# Shaping a nanobody against a RelE/ParE family toxin

Our target was a type II toxin-antitoxin system RelE/ParE family toxin from Acidobacteriaceae.

Target sequence: MPLQVEYHKSAEKYLEKLDQPLQNRIKKKIEEIAAEPDNPRLSLPLAATTKRGSRVGKYRILLLVKEPLLYVVEVDSRGQIYRTL

Starting nanobody, numbered sequentially along the chain: EVQLVESGGGLVEAGGSLRLSCVASGLTSSIRAMAWFRQVPGQEREFVSHITVKLGWTYYADSVKGRFTISRDNAKNAMYLQMNELKPDDTAVYYCAARRAYGWGLREPERYDFWGQGTQVTVSS

The structures here were all generated by computer, and every effect on binding was predicted from them rather than measured.

## Step 1: Gly103 to Thr

We began in the binder's CDR3, where Gly103 to Thr presumably made binding far inferior to that of the template, our best design so far. The glycine's backbone had formed a hydrogen bond with Glu12, on a target helix. With threonine, no reliable binding arrangement emerged. Glycine has no side chain and bends in ways other residues cannot, so either crowding or backbone strain could have been responsible.

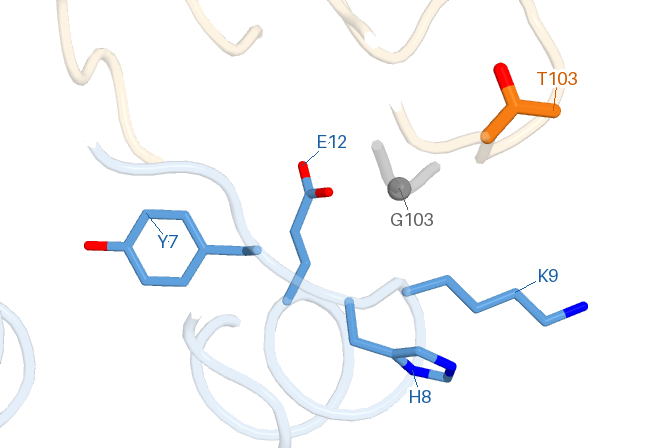
Gly103 to Thr, overlaid on the template's pose near target Tyr7, His8, Lys9 and Glu12, with the old side chain gray, the new one orange and target residues blue. Throughout, dashed lines are the polar contacts of just the one model drawn; some don't hold up in repeat predictions, and the text doesn't count them.

## Step 2: Tyr102 to Asn

With Tyr102 to Asn installed next door, the nanobody was predicted to be a much poorer binder. The tyrosine had lain along the target's helical Lys9, Glu12, Lys13 and Glu16, hydrogen bonding to the last of these. The variant could not be placed with confidence. Asparagine is polar too, but was probably too short to cover that surface and reach Glu16.

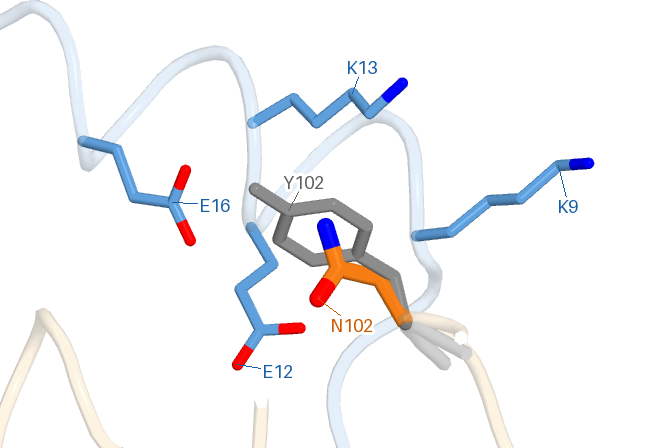
Tyr102 to Asn, with target Lys9, Glu12, Lys13 and Glu16.

## Step 3: Leu55 to Ser and Tyr59 to Glu

When Leu55 to Ser and Tyr59 to Glu were engineered into CDR2, the target was expected to find the binder a far looser partner. The leucine had nestled against the target's Leu15, Glu16 and Gln23, while the tyrosine had rested on its strand residue Val5. No dependable complex came out. Both mutations replaced hydrophobic surface with polar groups, and this step alone could not divide the blame.

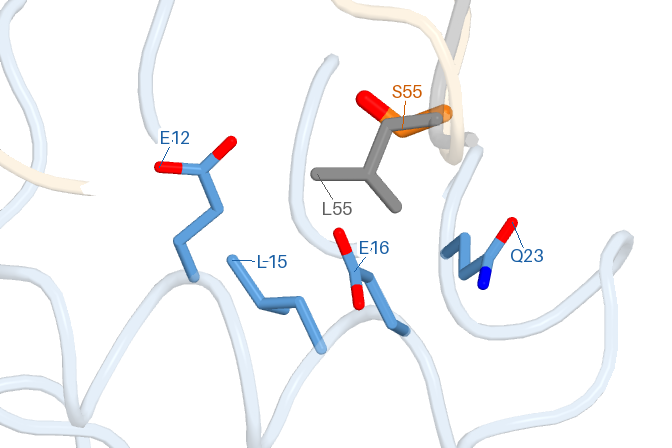
Leu55 to Ser, overlaid on the template's pose beside target Glu12, Leu15, Glu16 and Gln23.

## Step 4: Leu55 to Ser

Taking Leu55 to Ser by itself, predicted affinity was diminished versus the template. The serine hydrogen bonded to the target's Gln23 and, through backbone, to Gln20. The binder's Trp57 and Trp104 gained hydrogen bonds too. Notice that these apparently did not repay the loss of leucine's nonpolar contact around target Leu15. The milder drop also suggested that the glutamate had added to the damage in step 3.

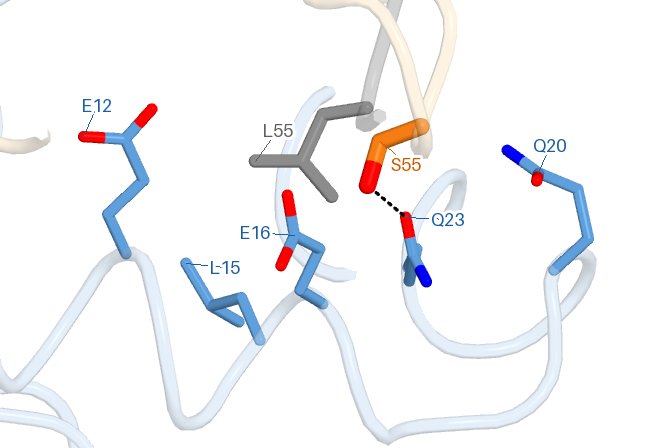
Leu55 to Ser, with target Leu15, Glu16, Gln20 and Gln23.

## Step 5: Gly103 to Tyr

Introduced into CDR3, Gly103 to Tyr was a major setback for modelled binding. Where glycine had held its backbone against target Glu12, the tyrosine variant had no trustworthy docking position. A large ring presumably had nowhere to go where the loop ran so close to the target.

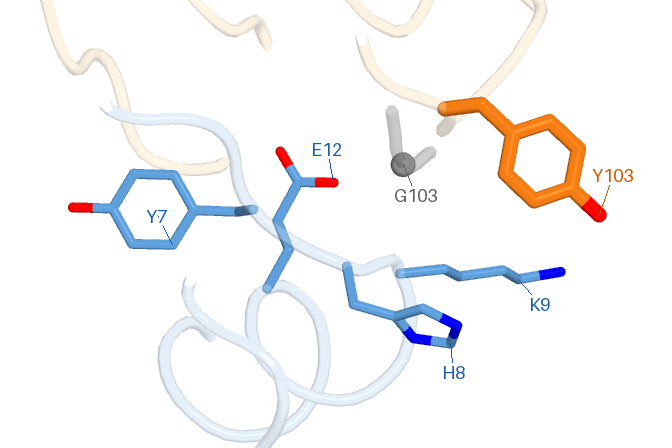
Gly103 to Tyr, with target Tyr7, His8, Lys9 and Glu12.

## Step 6: Tyr102 to Phe

In terms of predicted binding, Tyr102 to Phe left the binder inferior to the template. The ring still covered the target's Lys9, Glu12, Lys13 and Glu16, but without a hydroxyl it lost the hydrogen bond to Glu16. The binder's Arg107 also lost its bond to target Gln4. Taken with the asparagine result, this suggested that position 102 benefited from both length and a polar tip.

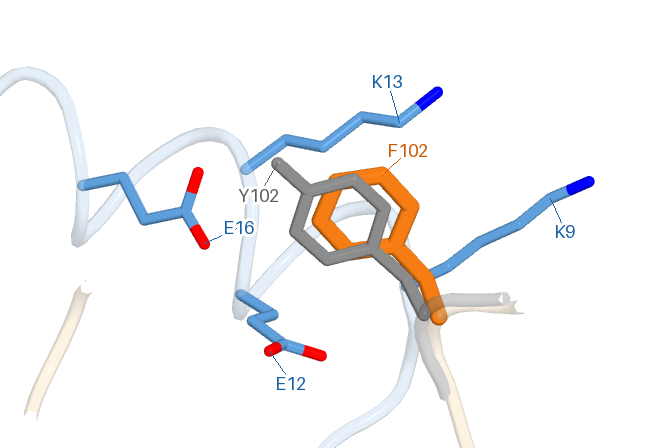
Tyr102 to Phe, beside target Lys9, Glu12, Lys13 and Glu16.

## Step 7: Thr52 to Ile

With Thr52 to Ile in CDR2, the nanobody came out as a superior binder in the predictions. Threonine had only grazed target Glu12, whereas isoleucine reached the target's Tyr7. The binder's Trp104 also gained a backbone-to-backbone hydrogen bond with Tyr7, although Arg107 lost its bond to Gln4. The longer, nonpolar side chain plausibly filled spare room beside the aromatic ring. This design became the template.

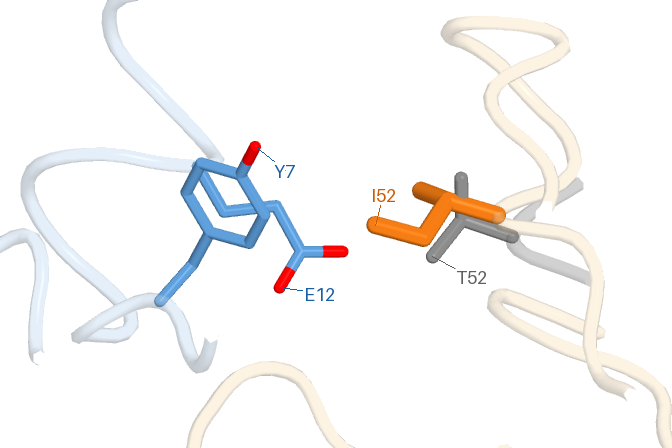
Thr52 to Ile, with target Tyr7 and Glu12.

## Step 8: Gly103 to Asp and Arg107 to Ser

Once Gly103 to Asp and Arg107 to Ser went into CDR3, the target was predicted to hold the binder much more loosely. The aspartate made no lasting contact, so the backbone bond to target Glu12 was gone. The serine merely brushed target Gln4 and Glu6, where arginine had leaned on Gln4.

The wider interface shifted as well: the binder's Arg32 found a salt bridge with Glu12, while its Tyr59 let go of target Tyr7. Repulsion between the aspartate and Glu12 may have contributed, but neither mutation was tested alone.

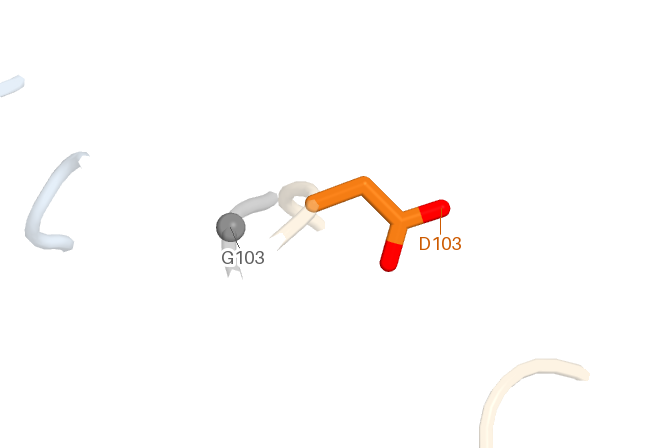
Gly103 to Asp, with the template overlaid on the new pose and no target residue near enough to draw.

## Step 9: Tyr59 to Arg and Trp104 to Phe

For Tyr59 to Arg together with Trp104 to Phe, computed affinity stayed at about the template's level. In CDR2, arginine kept the contact with target Val5 but gave up Tyr7, hydrogen bonding instead to the backbone of target Leu3. In CDR3, phenylalanine preserved the tryptophan's contacts with the target's Glu6, Tyr7, His8 and Tyr71, including the backbone bond. The larger ring seemed dispensable, though opposing effects could have cancelled. The template stayed as it was.

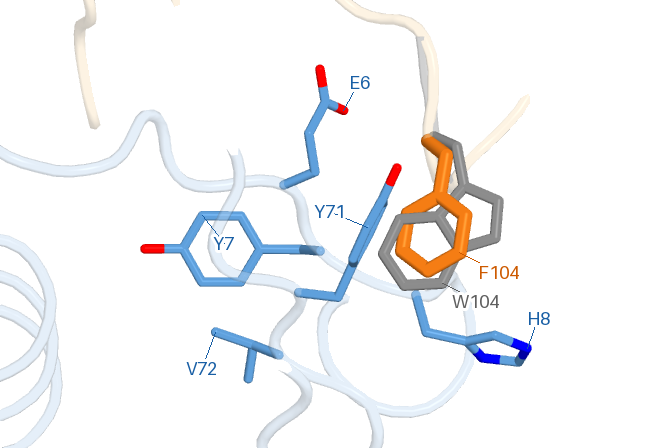
Trp104 to Phe, among target Glu6, Tyr7, His8, Tyr71 and Val72.

## Step 10: Gly103 to Ile

Placed in the template, Gly103 to Ile was a severe setback for predicted binding. Glycine's backbone bond to target Glu12 again gave way to a complex too uncertain to interpret. Polar, aromatic and aliphatic replacements had now fared alike, which pointed to a need for glycine's small size or flexibility.

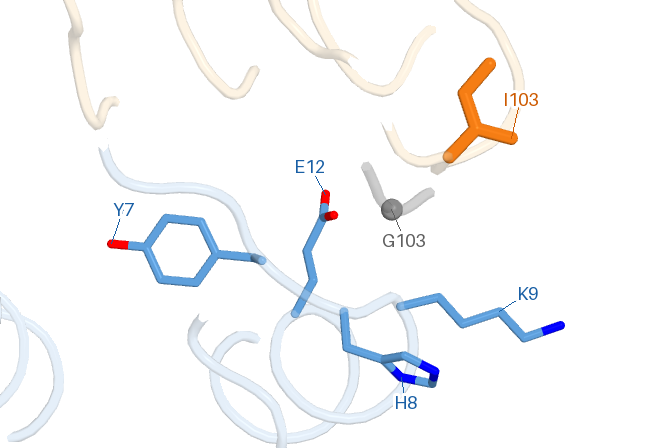
Gly103 to Ile, overlaid on the template's pose near target Tyr7, His8, Lys9 and Glu12.

## Step 11: Leu106 to Tyr

As for binding the target, Leu106 to Tyr presumably put the binder on par with the template. This CDR3 leucine had made only a glancing contact with target Glu6, and tyrosine formed a hydrogen bond with Glu12 instead. Such a bond has to compete with water, which may explain why it bought nothing. Leucine stayed.

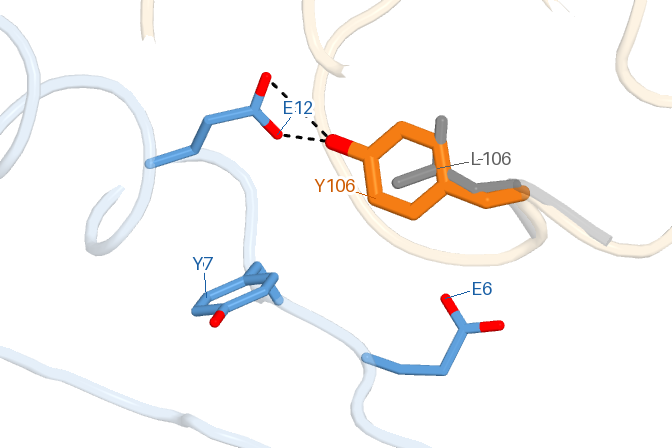
Leu106 to Tyr, with target Glu6, Tyr7 and Glu12.

## Step 12: Trp57 to Phe

Carrying Trp57 to Phe in CDR2, the nanobody was expected to be a roughly equivalent binder. The smaller ring still met the target's Tyr7, Gln23 and Lys27, but no longer Leu15. The binder's Ile52 picked up target Glu12, while Trp104 lost its backbone bond to Tyr7. Either aromatic seemed adequate for this patch, and the template kept tryptophan.

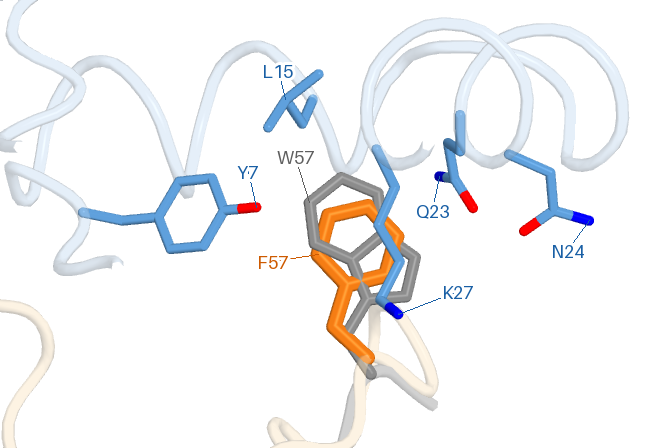
Trp57 to Phe, with target Tyr7, Leu15, Gln23, Asn24 and Lys27.

## Step 13: Tyr102 to Arg

With Tyr102 to Arg engineered into CDR3, the target was predicted to find the binder a tighter partner. Arginine's long chain still ran along the target's Lys9, Glu12 and Lys13, and a salt bridge with Glu16 replaced the tyrosine's hydrogen bond. The binder's Ile52 also gained contact with Glu12. The price was a positive charge close to Lys13, which the salt bridge apparently outweighed. We carried the arginine forward in the new template.

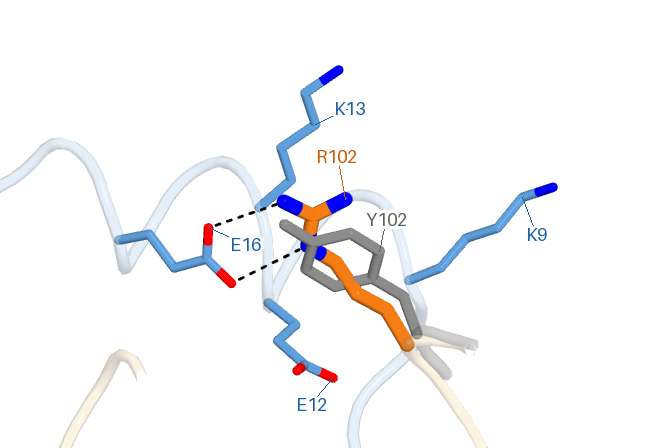
Tyr102 to Arg, alongside target Lys9, Glu12, Lys13 and Glu16.

## Step 14: Trp104 to Ile and Leu106 to Val

For the CDR3 pair Trp104 to Ile and Leu106 to Val, modelled affinity improved over the template. Isoleucine kept the backbone bond to target Tyr7 and the contacts with His8 and Tyr71, while shedding the tryptophan's wider reach to Glu6 and Val72. Valine sat against target Glu6, where leucine had made a backbone hydrogen bond.

Those contacts did not readily explain the gain. Both new residues branch near the backbone and favor extended conformations, so they may have steadied the loop along the target's strand. Neither could be credited alone, and both entered the template.

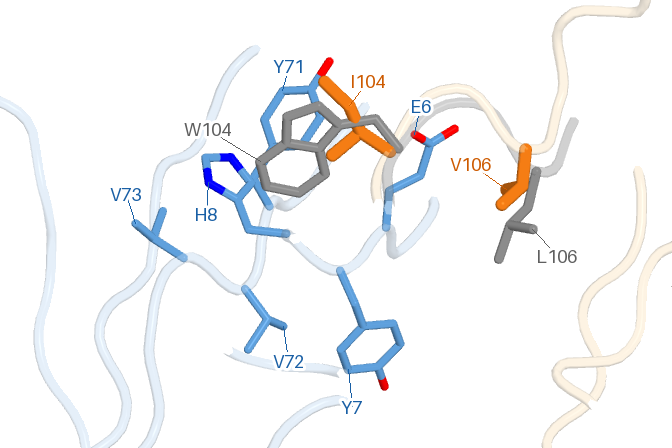
Trp104 to Ile and Leu106 to Val, with target Glu6, Tyr7, His8, Tyr71 and Val72.

## Step 15: Arg102 to Ile and Val106 to Ile

Introduced together, Arg102 to Ile and Val106 to Ile set predicted binding back sharply. Ile102 still touched the target's Lys9, Glu12 and Lys13 but lost the salt bridge to Glu16. Ile106 met target Glu6 just as valine had, and the binder's Tyr59 lost its contact with Val5 and its bond to Tyr7. Given step 6, losing Glu16 was the likelier cause, although this pair could not isolate it.

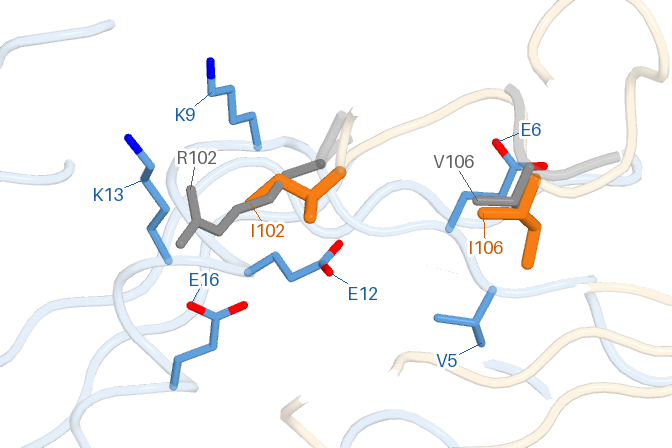
Arg102 to Ile and Val106 to Ile, with target Val5, Glu6, Lys9, Glu12, Lys13 and Glu16.

## Step 16: Ile52 to Val

In terms of expected binding, Ile52 to Val made the binder far inferior to the template. Isoleucine had bridged the target's Tyr7 and Glu12, while valine, shorter by one carbon, only skimmed Glu12. The binder's Tyr59 also lost its hydrogen bond to Tyr7. Valine is about the size of the original threonine, so reach seemed to matter here, and being nonpolar was not enough.

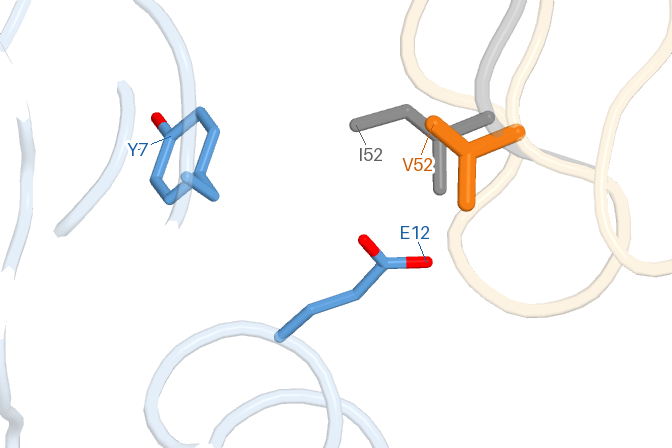
Ile52 to Val, beside target Tyr7 and Glu12.

## Step 17: Gly105 to Thr

With Gly105 to Thr installed in CDR3, the nanobody was modelled as a much weaker binder. Glycine had bonded to target Glu6 through its backbone, and threonine both touched and hydrogen bonded to that residue. But look at the neighbors: the binder's Ile104 lost target His8, and Val106 lost Glu6. The added side chain probably pushed the loop out of its close fit.

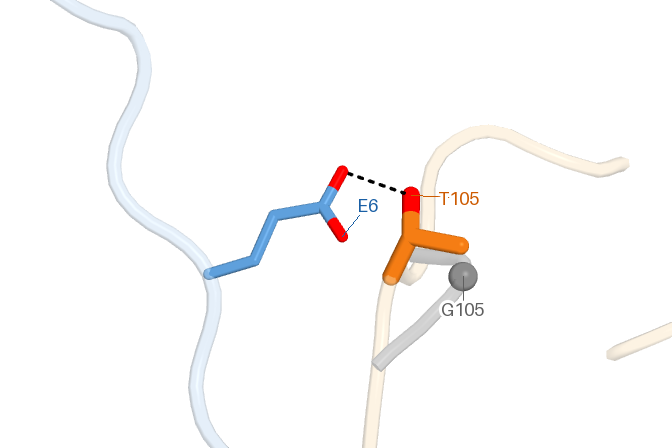
Gly105 to Thr, with target Glu6.

## Step 18: Tyr59 to Met

When Tyr59 to Met was built into CDR2, the target was expected to find the binder an essentially unchanged partner. Methionine gave up the contact and hydrogen bond with target Tyr7 and lay along Gln4, Val5 and Glu6. The binder's Tyr60 and Asp62 gained hydrogen bonds to Gln4, and Ile104 reached Glu6, while Arg107 slipped off Gln4. These exchanges seemed to balance, so the template kept tyrosine.

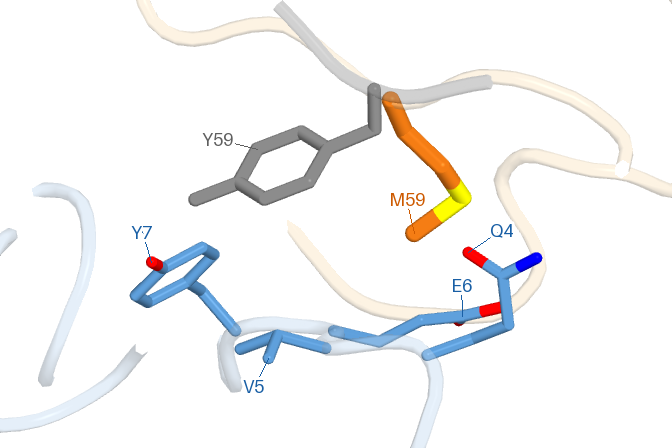
Tyr59 to Met, along target Gln4, Val5, Glu6 and Tyr7.

## What this target wanted

The best design was the template from step 14, carrying Thr52 to Ile, Tyr102 to Arg, Trp104 to Ile and Leu106 to Val. It was predicted to bind far better than the starting nanobody, with a confidently modelled interface.

Final sequence: EVQLVESGGGLVEAGGSLRLSCVASGLTSSIRAMAWFRQVPGQEREFVSHIIVKLGWTYYADSVKGRFTISRDNAKNAMYLQMNELKPDDTAVYYCAARRARGIGVREPERYDFWGQGTQVTVSS

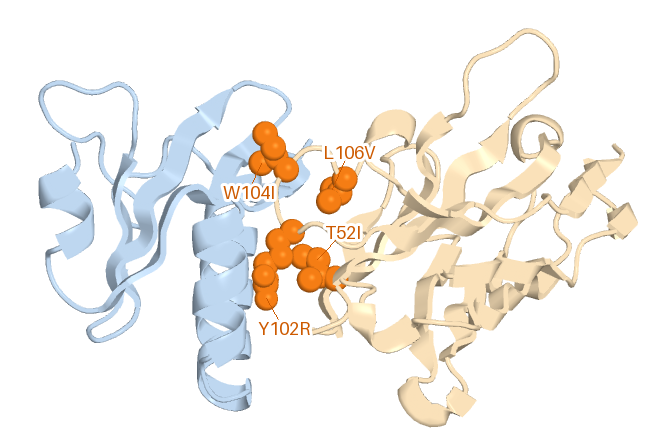
The whole final complex, with the target pale blue, the binder pale orange and the side chains that differ from the start as orange spheres.

So what should you take away? In CDR3, the predictions favored a close backbone fit against the target's Glu6, Tyr7 and Glu12, with glycine at binder positions 103 and 105. Position 102 did best with a long side chain able to donate a hydrogen bond to target Glu16, especially arginine. Position 104 suited a hydrophobic residue against target His8 and Tyr71, with Ile104 and Val106 favored as a pair. Beside them, the binder's Arg107 engaged target Gln4 and formed a salt bridge with Glu6.

In CDR2, the predictions favored nonpolar coverage: isoleucine at 52 to reach target Tyr7, leucine at 55 against Leu15, and an aromatic at 57 against Tyr7, Gln23 and Lys27. Position 59 was more forgiving, with tyrosine or methionine covering target Val5.

They argued against adding side chains at either glycine, shortening residue 52, giving up the bond from 102 to Glu16, or trading the nonpolar contact at 55 for a small polar residue's hydrogen bonds.